# Substitutions in a minibinder against PqqD

The starting design was a 90-residue minibinder modelled against coenzyme PQQ synthesis protein D (PqqD) from Demequina, lying across a group of the target's strands.

Target sequence: MIPDDALVTATWDDLIERDGQALALSGNDVSLLSELATAAVLFCAEGDATVSAIAAHLEELFGAPEGADTSAAVREVLTTLQNRGVVSITG

Starting binder: SVFKFPGETVRGPGGLFRMVRVKLQNLRENINDVIETDVEILEFMLEFLQDLEKYLEETGEDEEALETAKELIVQVKEMLAIVKEKVAQQ

Computed backbone of the complex, before any changes:
């Protein structure tokens, strides 16, 4: 379980955004990001952010998902982004 | 660097062009392992490149970038056709 105070740092090499979605390059890996992942990554592009800050930002933009914990959805997104080299989570 | 189309271009289209070239090379090297997500990525790239081409034609801002966008559009269309057929065969 990623702690709420874990720090998320952008590690992508290039990011392009169109209509609420983004492509991110990390090494030789190009990832198409969901709208939720795109918003998270763009938030981190302005500076490192805690998991809780990202979750709050995404909840403001998209609202809480029906039948799901917003925090769990955000953690799943962040884990996927870390696995693709788009972000790094420390803490 | 972040490149956003249009109106929020931080560094111009160089990042887009680099990303497209990297993806095309990766697909050439891994053509037998392509998946539906690769189609989605190529379609996103194609739409972005076509919007950029139109913008550059209308503004006249960067003739070299326009030529590059046109070349990459051709390459992405060719790869998209190949990848779509490969994915459909799976």
């Amino acid at each position: 379980m990623i702690p709420d105070d874990a720090l998320v740092t952008a590690t992508w090499d290039d990011l392009i955004e169109r209509d609420g979605q983004a492509l991110a390059l990390s090494g030789n890996d190009v990832s198409l990001l969901s709208e939720l992942a795109t918003a998270a990554v763009l938030f981190c592009a302005e500076g490192d952010a805690t998991v809780s800050a990202i979750a709050a930002h995404l909840e403001e933009l998209f609202g809480a998902p029906e039948g799901a914990d917003t925090s769990a959805a955000v953690r799943e997104v962040l884990t996927t982004l870390q696995n693709r080299g788009v972000v790094s989570i420390t803490g | 660097s972040v490149f956003k189309f249009p109106g929020e271009t931080v560094r111009g289209p160089g990042g887009l062009f680099r990303m497209v070239r990297v993806k095309l090379q990766n697909l050439r090297e891994n053509i037998n392992d392509v998946i539906e997500t690769d189609v989605e990525i190529l379609e996103f790239m194609l739409e972005f490149l076509q919007d950029l081409e139109k913008y550059l034609e209308e503004t006249g801002e960067d003739e070299e970038a326009l030529e590059t966008a046109k070349e990459l559009i051709v390459q992405v269309k060719e790869m998209l056709a190949i990848v779509k057929e490969k994915v459909a065969q799976q």

The binder's first strand paired with the backbone of target Leu15. Met19 on its first helix and Phe44 on its second covered a hydrophobic patch around target Ile16 and Leu23. Salt bridges joined binder Arg18 to target Asp14, and binder Glu47 and Asp51 to target Arg18.

All structures were computed, and changes in binding reflect a model's assessment of each interface, not measurements. Each design carried binder substitutions and was compared with its parent, the best design so far.

## 1. Val2Phe and Met19Tyr

Val2Phe with Met19Tyr gave much lower predicted affinity. Phe2 lost valine's packing on target Trp12 and Leu15. Tyr19 hydrogen-bonded to the backbone of target Asp14 and Leu15, while the binder's first strand lost its pairing with Leu15. Either substitution could have unsettled that strand.

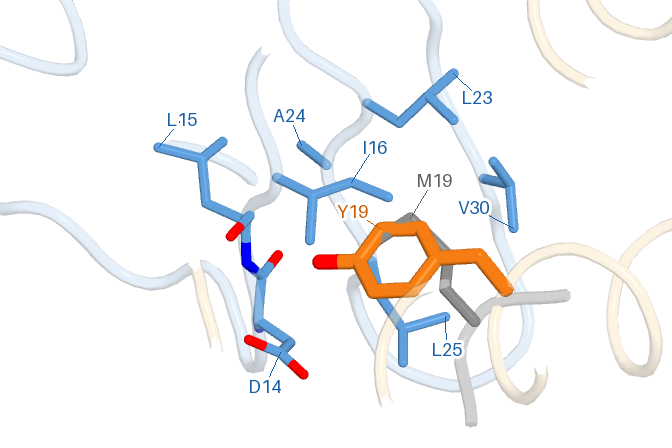
Met19Tyr beside target Asp14, Ile16, Leu23 and Val30, with the old side chain gray, the new one orange and target residues blue. In every panel, a dashed line is a polar contact in that particular model; the discussion ignores those that don't recur across predictions.

## 2. Phe3Gly and Leu16Lys

The calculation strongly disfavored Phe3Gly with Leu16Lys and found no reliable binding arrangement. Both original side chains, in the first strand and a loop respectively, had rested on target Ile16. Removing one and charging the other plausibly stripped away hydrophobic cover.

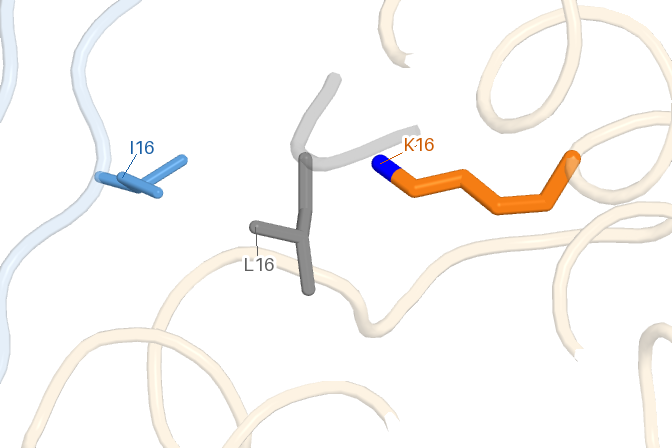
Leu16Lys near target Ile16, with the variant laid onto the earlier design's pose.

## 3. Phe44Asp and Asp51Thr

With Phe44Asp and Asp51Thr in the second helix, the modelled interaction got far weaker. Phe44 had spread across target Ile16, Leu23, Leu32 and their neighbors; Asp44 made only a salt bridge to target Arg18. Thr51 lost its bridge to that arginine. The new charge pair apparently could not offset these losses.

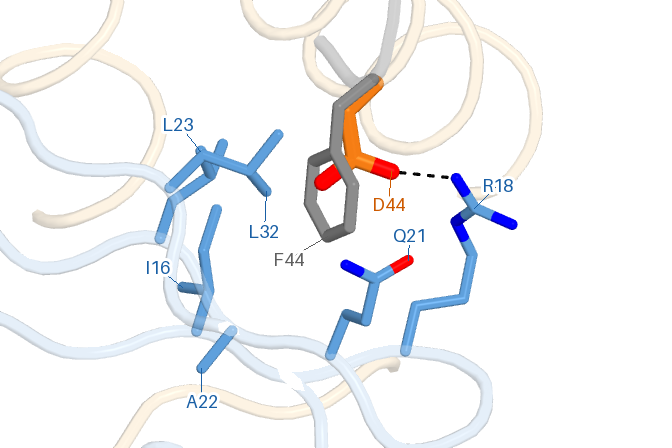
Phe44Asp with target Ile16, Arg18, Leu23 and Leu32.

## 4. Val2Thr and Val22Phe

Predicted affinity fell with Val2Thr and Val22Phe. Thr2 left target Trp12 and Leu15, while Phe22, on the first helix, kept target Leu25 but lost Asn28. Binder Lys23 and Phe44 also lost some packing, suggesting that the larger ring disturbed the helices' seating.

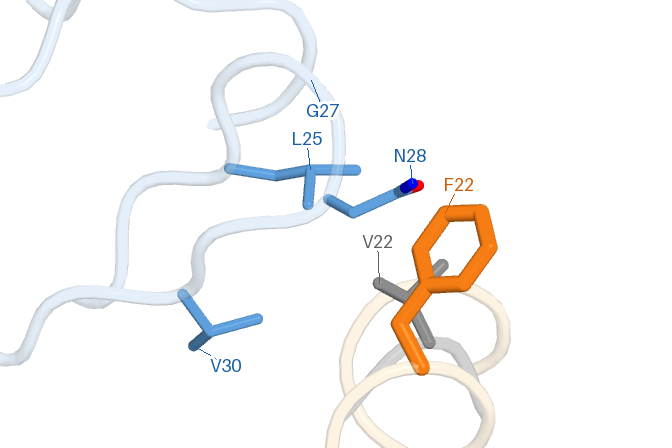
Val22Phe with target Leu25, Gly27, Asn28 and Val30.

## 5. Met19Tyr and Val22Leu

Met19Tyr with Val22Leu was heavily disfavored by the calculation, and the binder could not be placed with confidence. Both substitutions enlarged first-helix residues that had packed on target Leu25, so crowding was a possible cause.

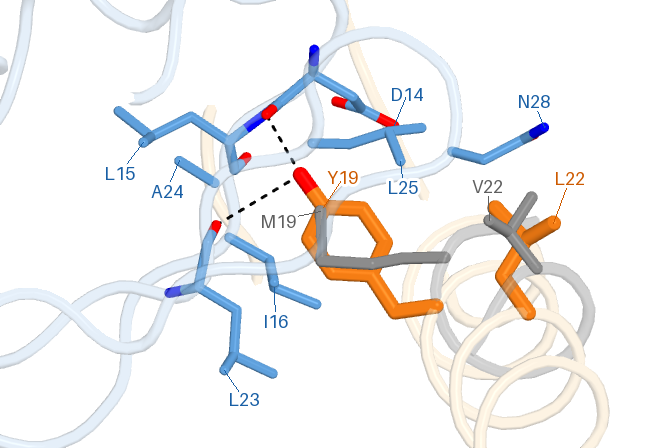
Met19Tyr and Val22Leu with target Ile16, Leu23, Leu25 and Asn28.

## 6. Met45Phe and Glu63Gln

Met45Phe and Glu63Gln left predicted affinity essentially unchanged. Phe45 kept methionine's contact with target Leu23 and reached Ile16, so this second-helix position seemed to have room for a ring. Position 63, on the third helix, made no lasting contact in either form.

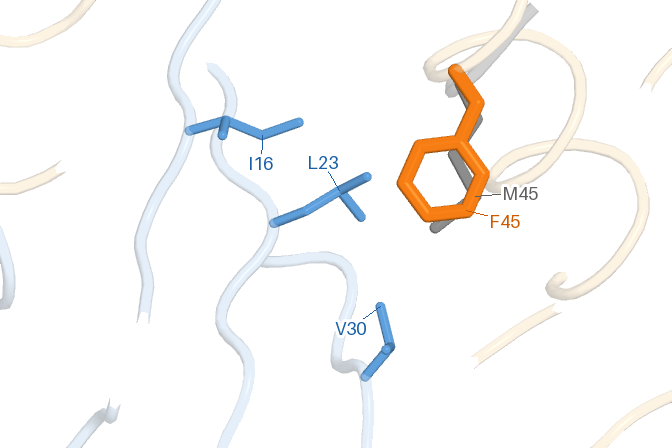
Met45Phe with target Ile16, Leu23 and Val30.

## 7. Gly15Glu and Met19Tyr

Gly15Glu with Met19Tyr weakened the modelled interaction greatly. Glu15 put a negative charge in a loop that had only grazed target Asp14, itself negative. Tyr19 hydrogen-bonded to that aspartate, but binder Val22, Ile41 and Phe44 lost some packing. Tyr19 had now accompanied large losses with different partners, which suggested a poor fit, although it was never tested alone.

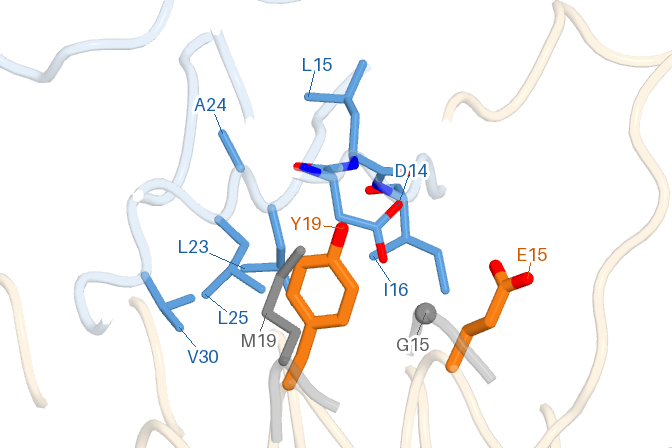
Met19Tyr and Gly15Glu with target Asp14, Leu15, Ile16 and Leu23.

## 8. Leu16Ile and Glu47Asp

Leu16Ile and Glu47Asp raised predicted affinity, and this design became the parent. The loop isoleucine rested on target Ile16 as leucine had. On the second helix, Asp47 kept the salt bridge to target Arg18 and also packed against it. The shorter acid may have fitted more snugly, but the two contributions were not separated.

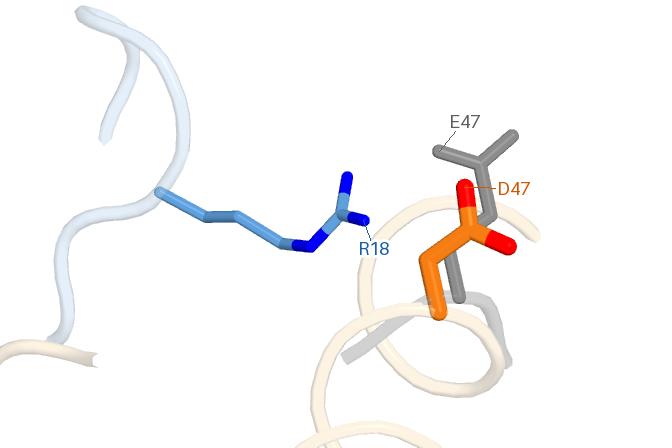
Glu47Asp with target Arg18.

## 9. Val2Ile and Phe5Leu

The calculation was indifferent to Val2Ile with Phe5Leu, both in the first strand. Ile2, branched and nonpolar like valine, preserved packing on target Trp12 and Leu15. Leu5 gave up only a glancing contact with target Glu17, and binder Phe3 slipped off target Ile16.

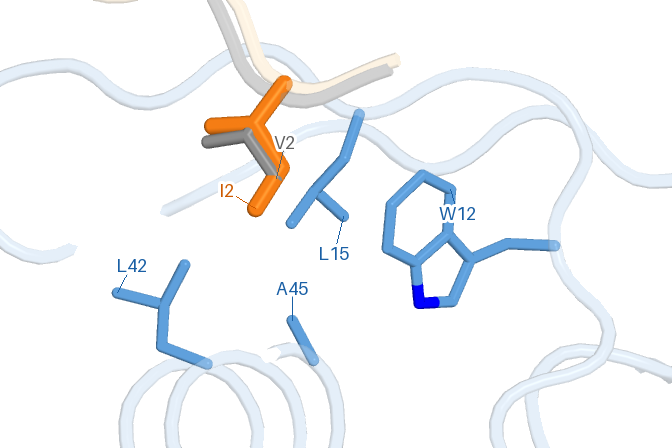
Val2Ile with target Trp12, Leu15, Leu42 and Ala45.

## 10. Val2Tyr and Asp51Glu

The modelled interaction held steady with Val2Tyr and Asp51Glu. Glu51 preserved the bridge to target Arg18. The binder shifted, leaving Tyr2 without a stable contact and bringing binder Arg11 onto target Trp12. Packing at position 2 therefore looked dispensable.

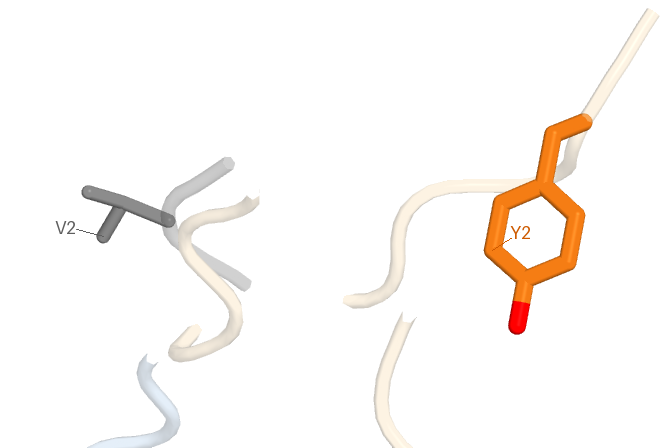
Val2Tyr, with the old binder laid onto the new pose and no target residue close enough to draw.

## 11. Glu8Tyr and Pro13Lys

Glu8Tyr with Pro13Lys was favored by the calculation and became the parent. Neither original residue had a steady contact. Tyr8, in the second strand, packed on target Arg18, while the loop residue Lys13 brushed target Asp13 and Asp14.

The binder shifted, and its second strand took over from the first: Thr9 paired with the backbone of target Glu17, Val10 packed on target Ile16, and Arg11 on target Trp12. This rearrangement may explain the gain, though neither substitution could be credited alone.

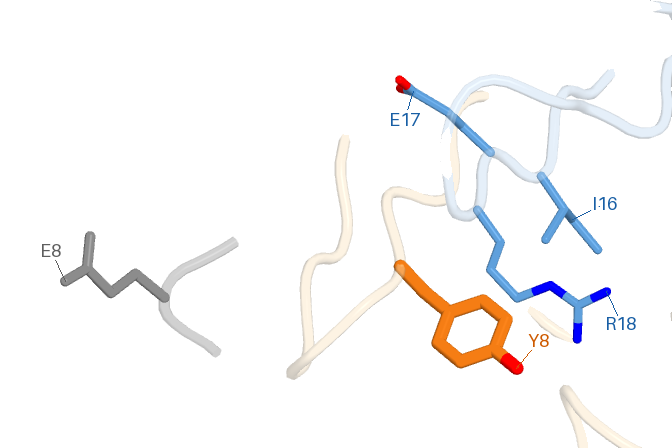
Glu8Tyr with target Ile16, Glu17 and Arg18, the old binder laid onto the new pose.

## 12. Arg18Ile and Phe48Leu

Predicted affinity barely moved with Arg18Ile and Phe48Leu. On the first helix, Ile18 lost the salt bridge to target Asp14 and only skimmed target Leu25. New hydrogen bonds to Asp14 from the backbone of binder residues 13 to 15 perhaps compensated. Leu48 maintained the second helix's packing on target Ile16.

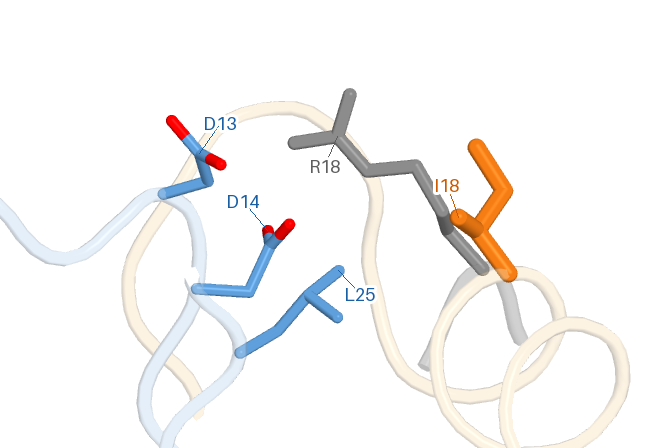
Arg18Ile with target Asp13, Asp14 and Leu25.

## 13. Lys23Phe and Glu40Phe

Lys23Phe and Glu40Phe, one on each contacting helix, made no clear difference to the modelled interaction. Phe23 packed on target Val30 as lysine had, and Phe40 touched target Leu32 more lightly than glutamate. Extra hydrophobic bulk seemed to add little here.

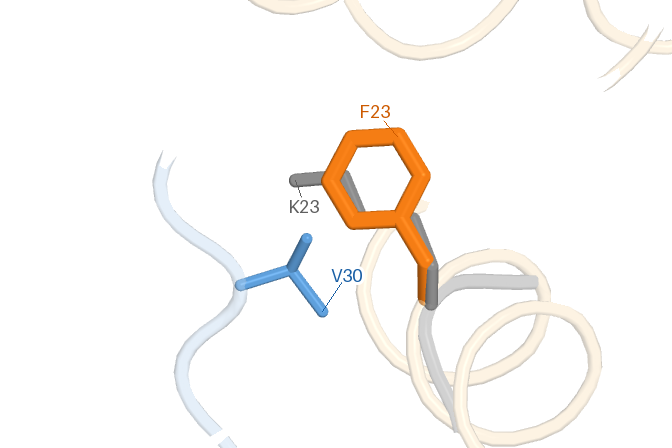
Lys23Phe with target Val30.

## 14. Asn26Gly and Ile41Glu

Asn26Gly with Ile41Glu was neutral in the calculation. Gly26 lost only a faint contact with target Asn28. On the second helix, Glu41 retained isoleucine's packing on target Leu23 and Val30 and hydrogen-bonded to the backbone of target Leu32, which may have made its polar end tolerable.

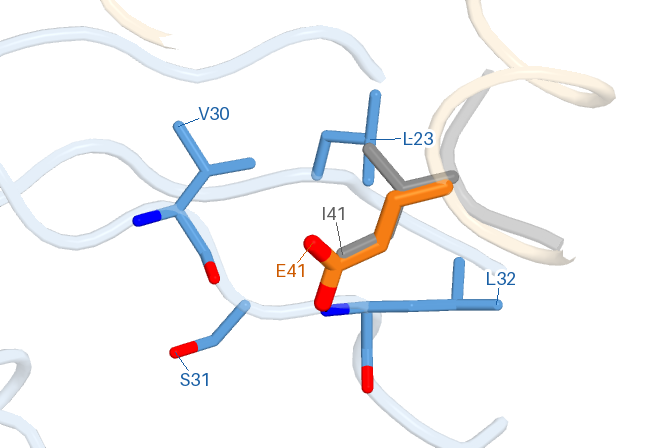
Ile41Glu with target Leu23, Val30, Ser31 and Leu32.

## 15. Arg11Glu and Asn26Gln

Arg11Glu and Asn26Gln gave about the same predicted affinity. In the second strand, Glu11 lost the salt bridge to target Glu17 and packing on target Leu15, but kept its backbone bond to Leu15 and contact with target Trp12. Gln26 grazed target Asn28 as before. A positive charge at position 11 appeared unnecessary.

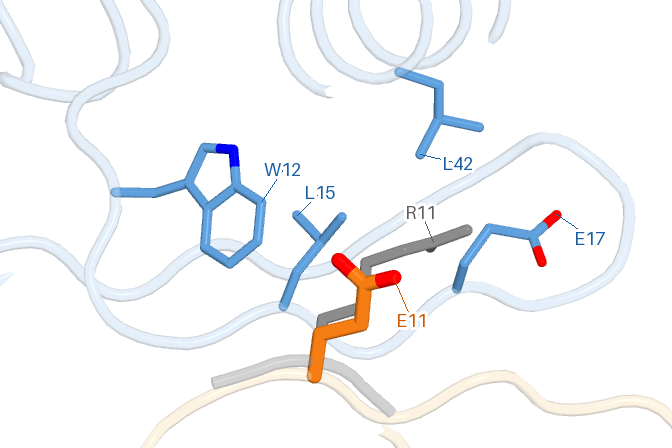
Arg11Glu with target Trp12, Leu15, Glu17 and Leu42.

## 16. Tyr8Asp and Arg11Val

The modelled interaction got weaker with Tyr8Asp and Arg11Val. Asp8 scarcely reached target Arg18, where tyrosine had packed. Unlike glutamate, Val11 lost all steady contact, including the backbone bond to target Leu15. Loosening the second strand at both positions probably caused the decline.

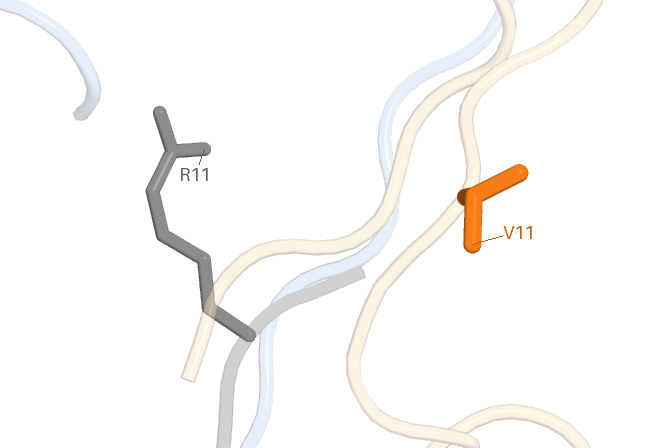
Arg11Val, with the old binder laid onto the new pose and no target residue close enough to draw.

## 17. Met19Gln and Phe44Trp

Met19Gln with Phe44Trp left predicted affinity level. Gln19 lost packing on target Leu15 and Val30 but retained the rest and hydrogen-bonded to the backbone of target Asp14 and Leu23. Trp44 kept most of phenylalanine's footprint. Glutamine is slender and flexible like methionine, so the earlier difficulty with tyrosine may have been one of shape.

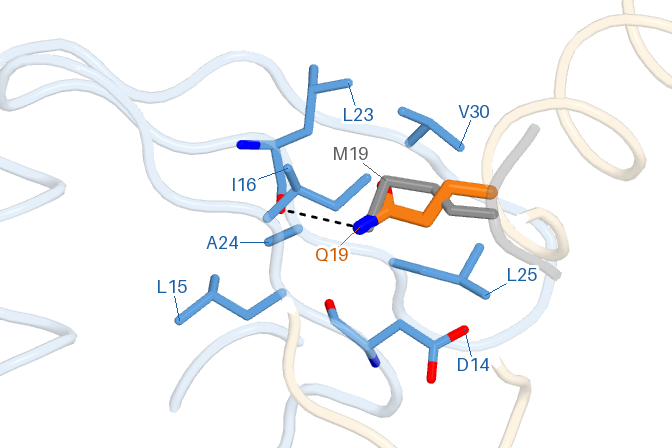
Met19Gln with target Asp14, Ile16, Leu23, Leu25 and Val30.

## The best design and what the target asks for

Design 11 was the best overall, carrying Glu8Tyr, Pro13Lys, Leu16Ile and Glu47Asp. Its interface was modelled confidently, and its predicted affinity was far above that of the start.

Final binder: SVFKFPGYTVRGKGGIFRMVRVKLQNLRENINDVIETDVEILEFMLDFLQDLEKYLEETGEDEEALETAKELIVQVKEMLAIVKEKVAQQ

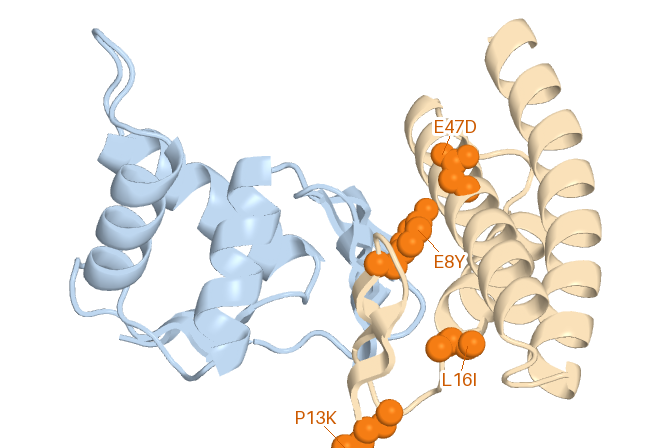
The final complex, with the target pale blue, the binder pale orange and side chains that differ from the start as orange spheres.

The predictions favored a binder strand paired with the backbone of target Leu15 and Glu17, with a long side chain at binder position 11 against target Trp12. Target Arg18 was best met by Tyr8 and Asp47 from the binder.

Over the patch around target Ile16 and Leu23, they favored a slender, flexible residue at binder position 19 and an aromatic ring at 44, supported by hydrophobic residues at 45 and 48. Binder positions 18, 23, 26, 40 and 41 tolerated quite different chemistry.

The substitutions to avoid, all judged in pairs, were tyrosine at 19, larger residues at 22, aspartate at 44, and those that stripped packing from target Ile16 or loosened the paired strand.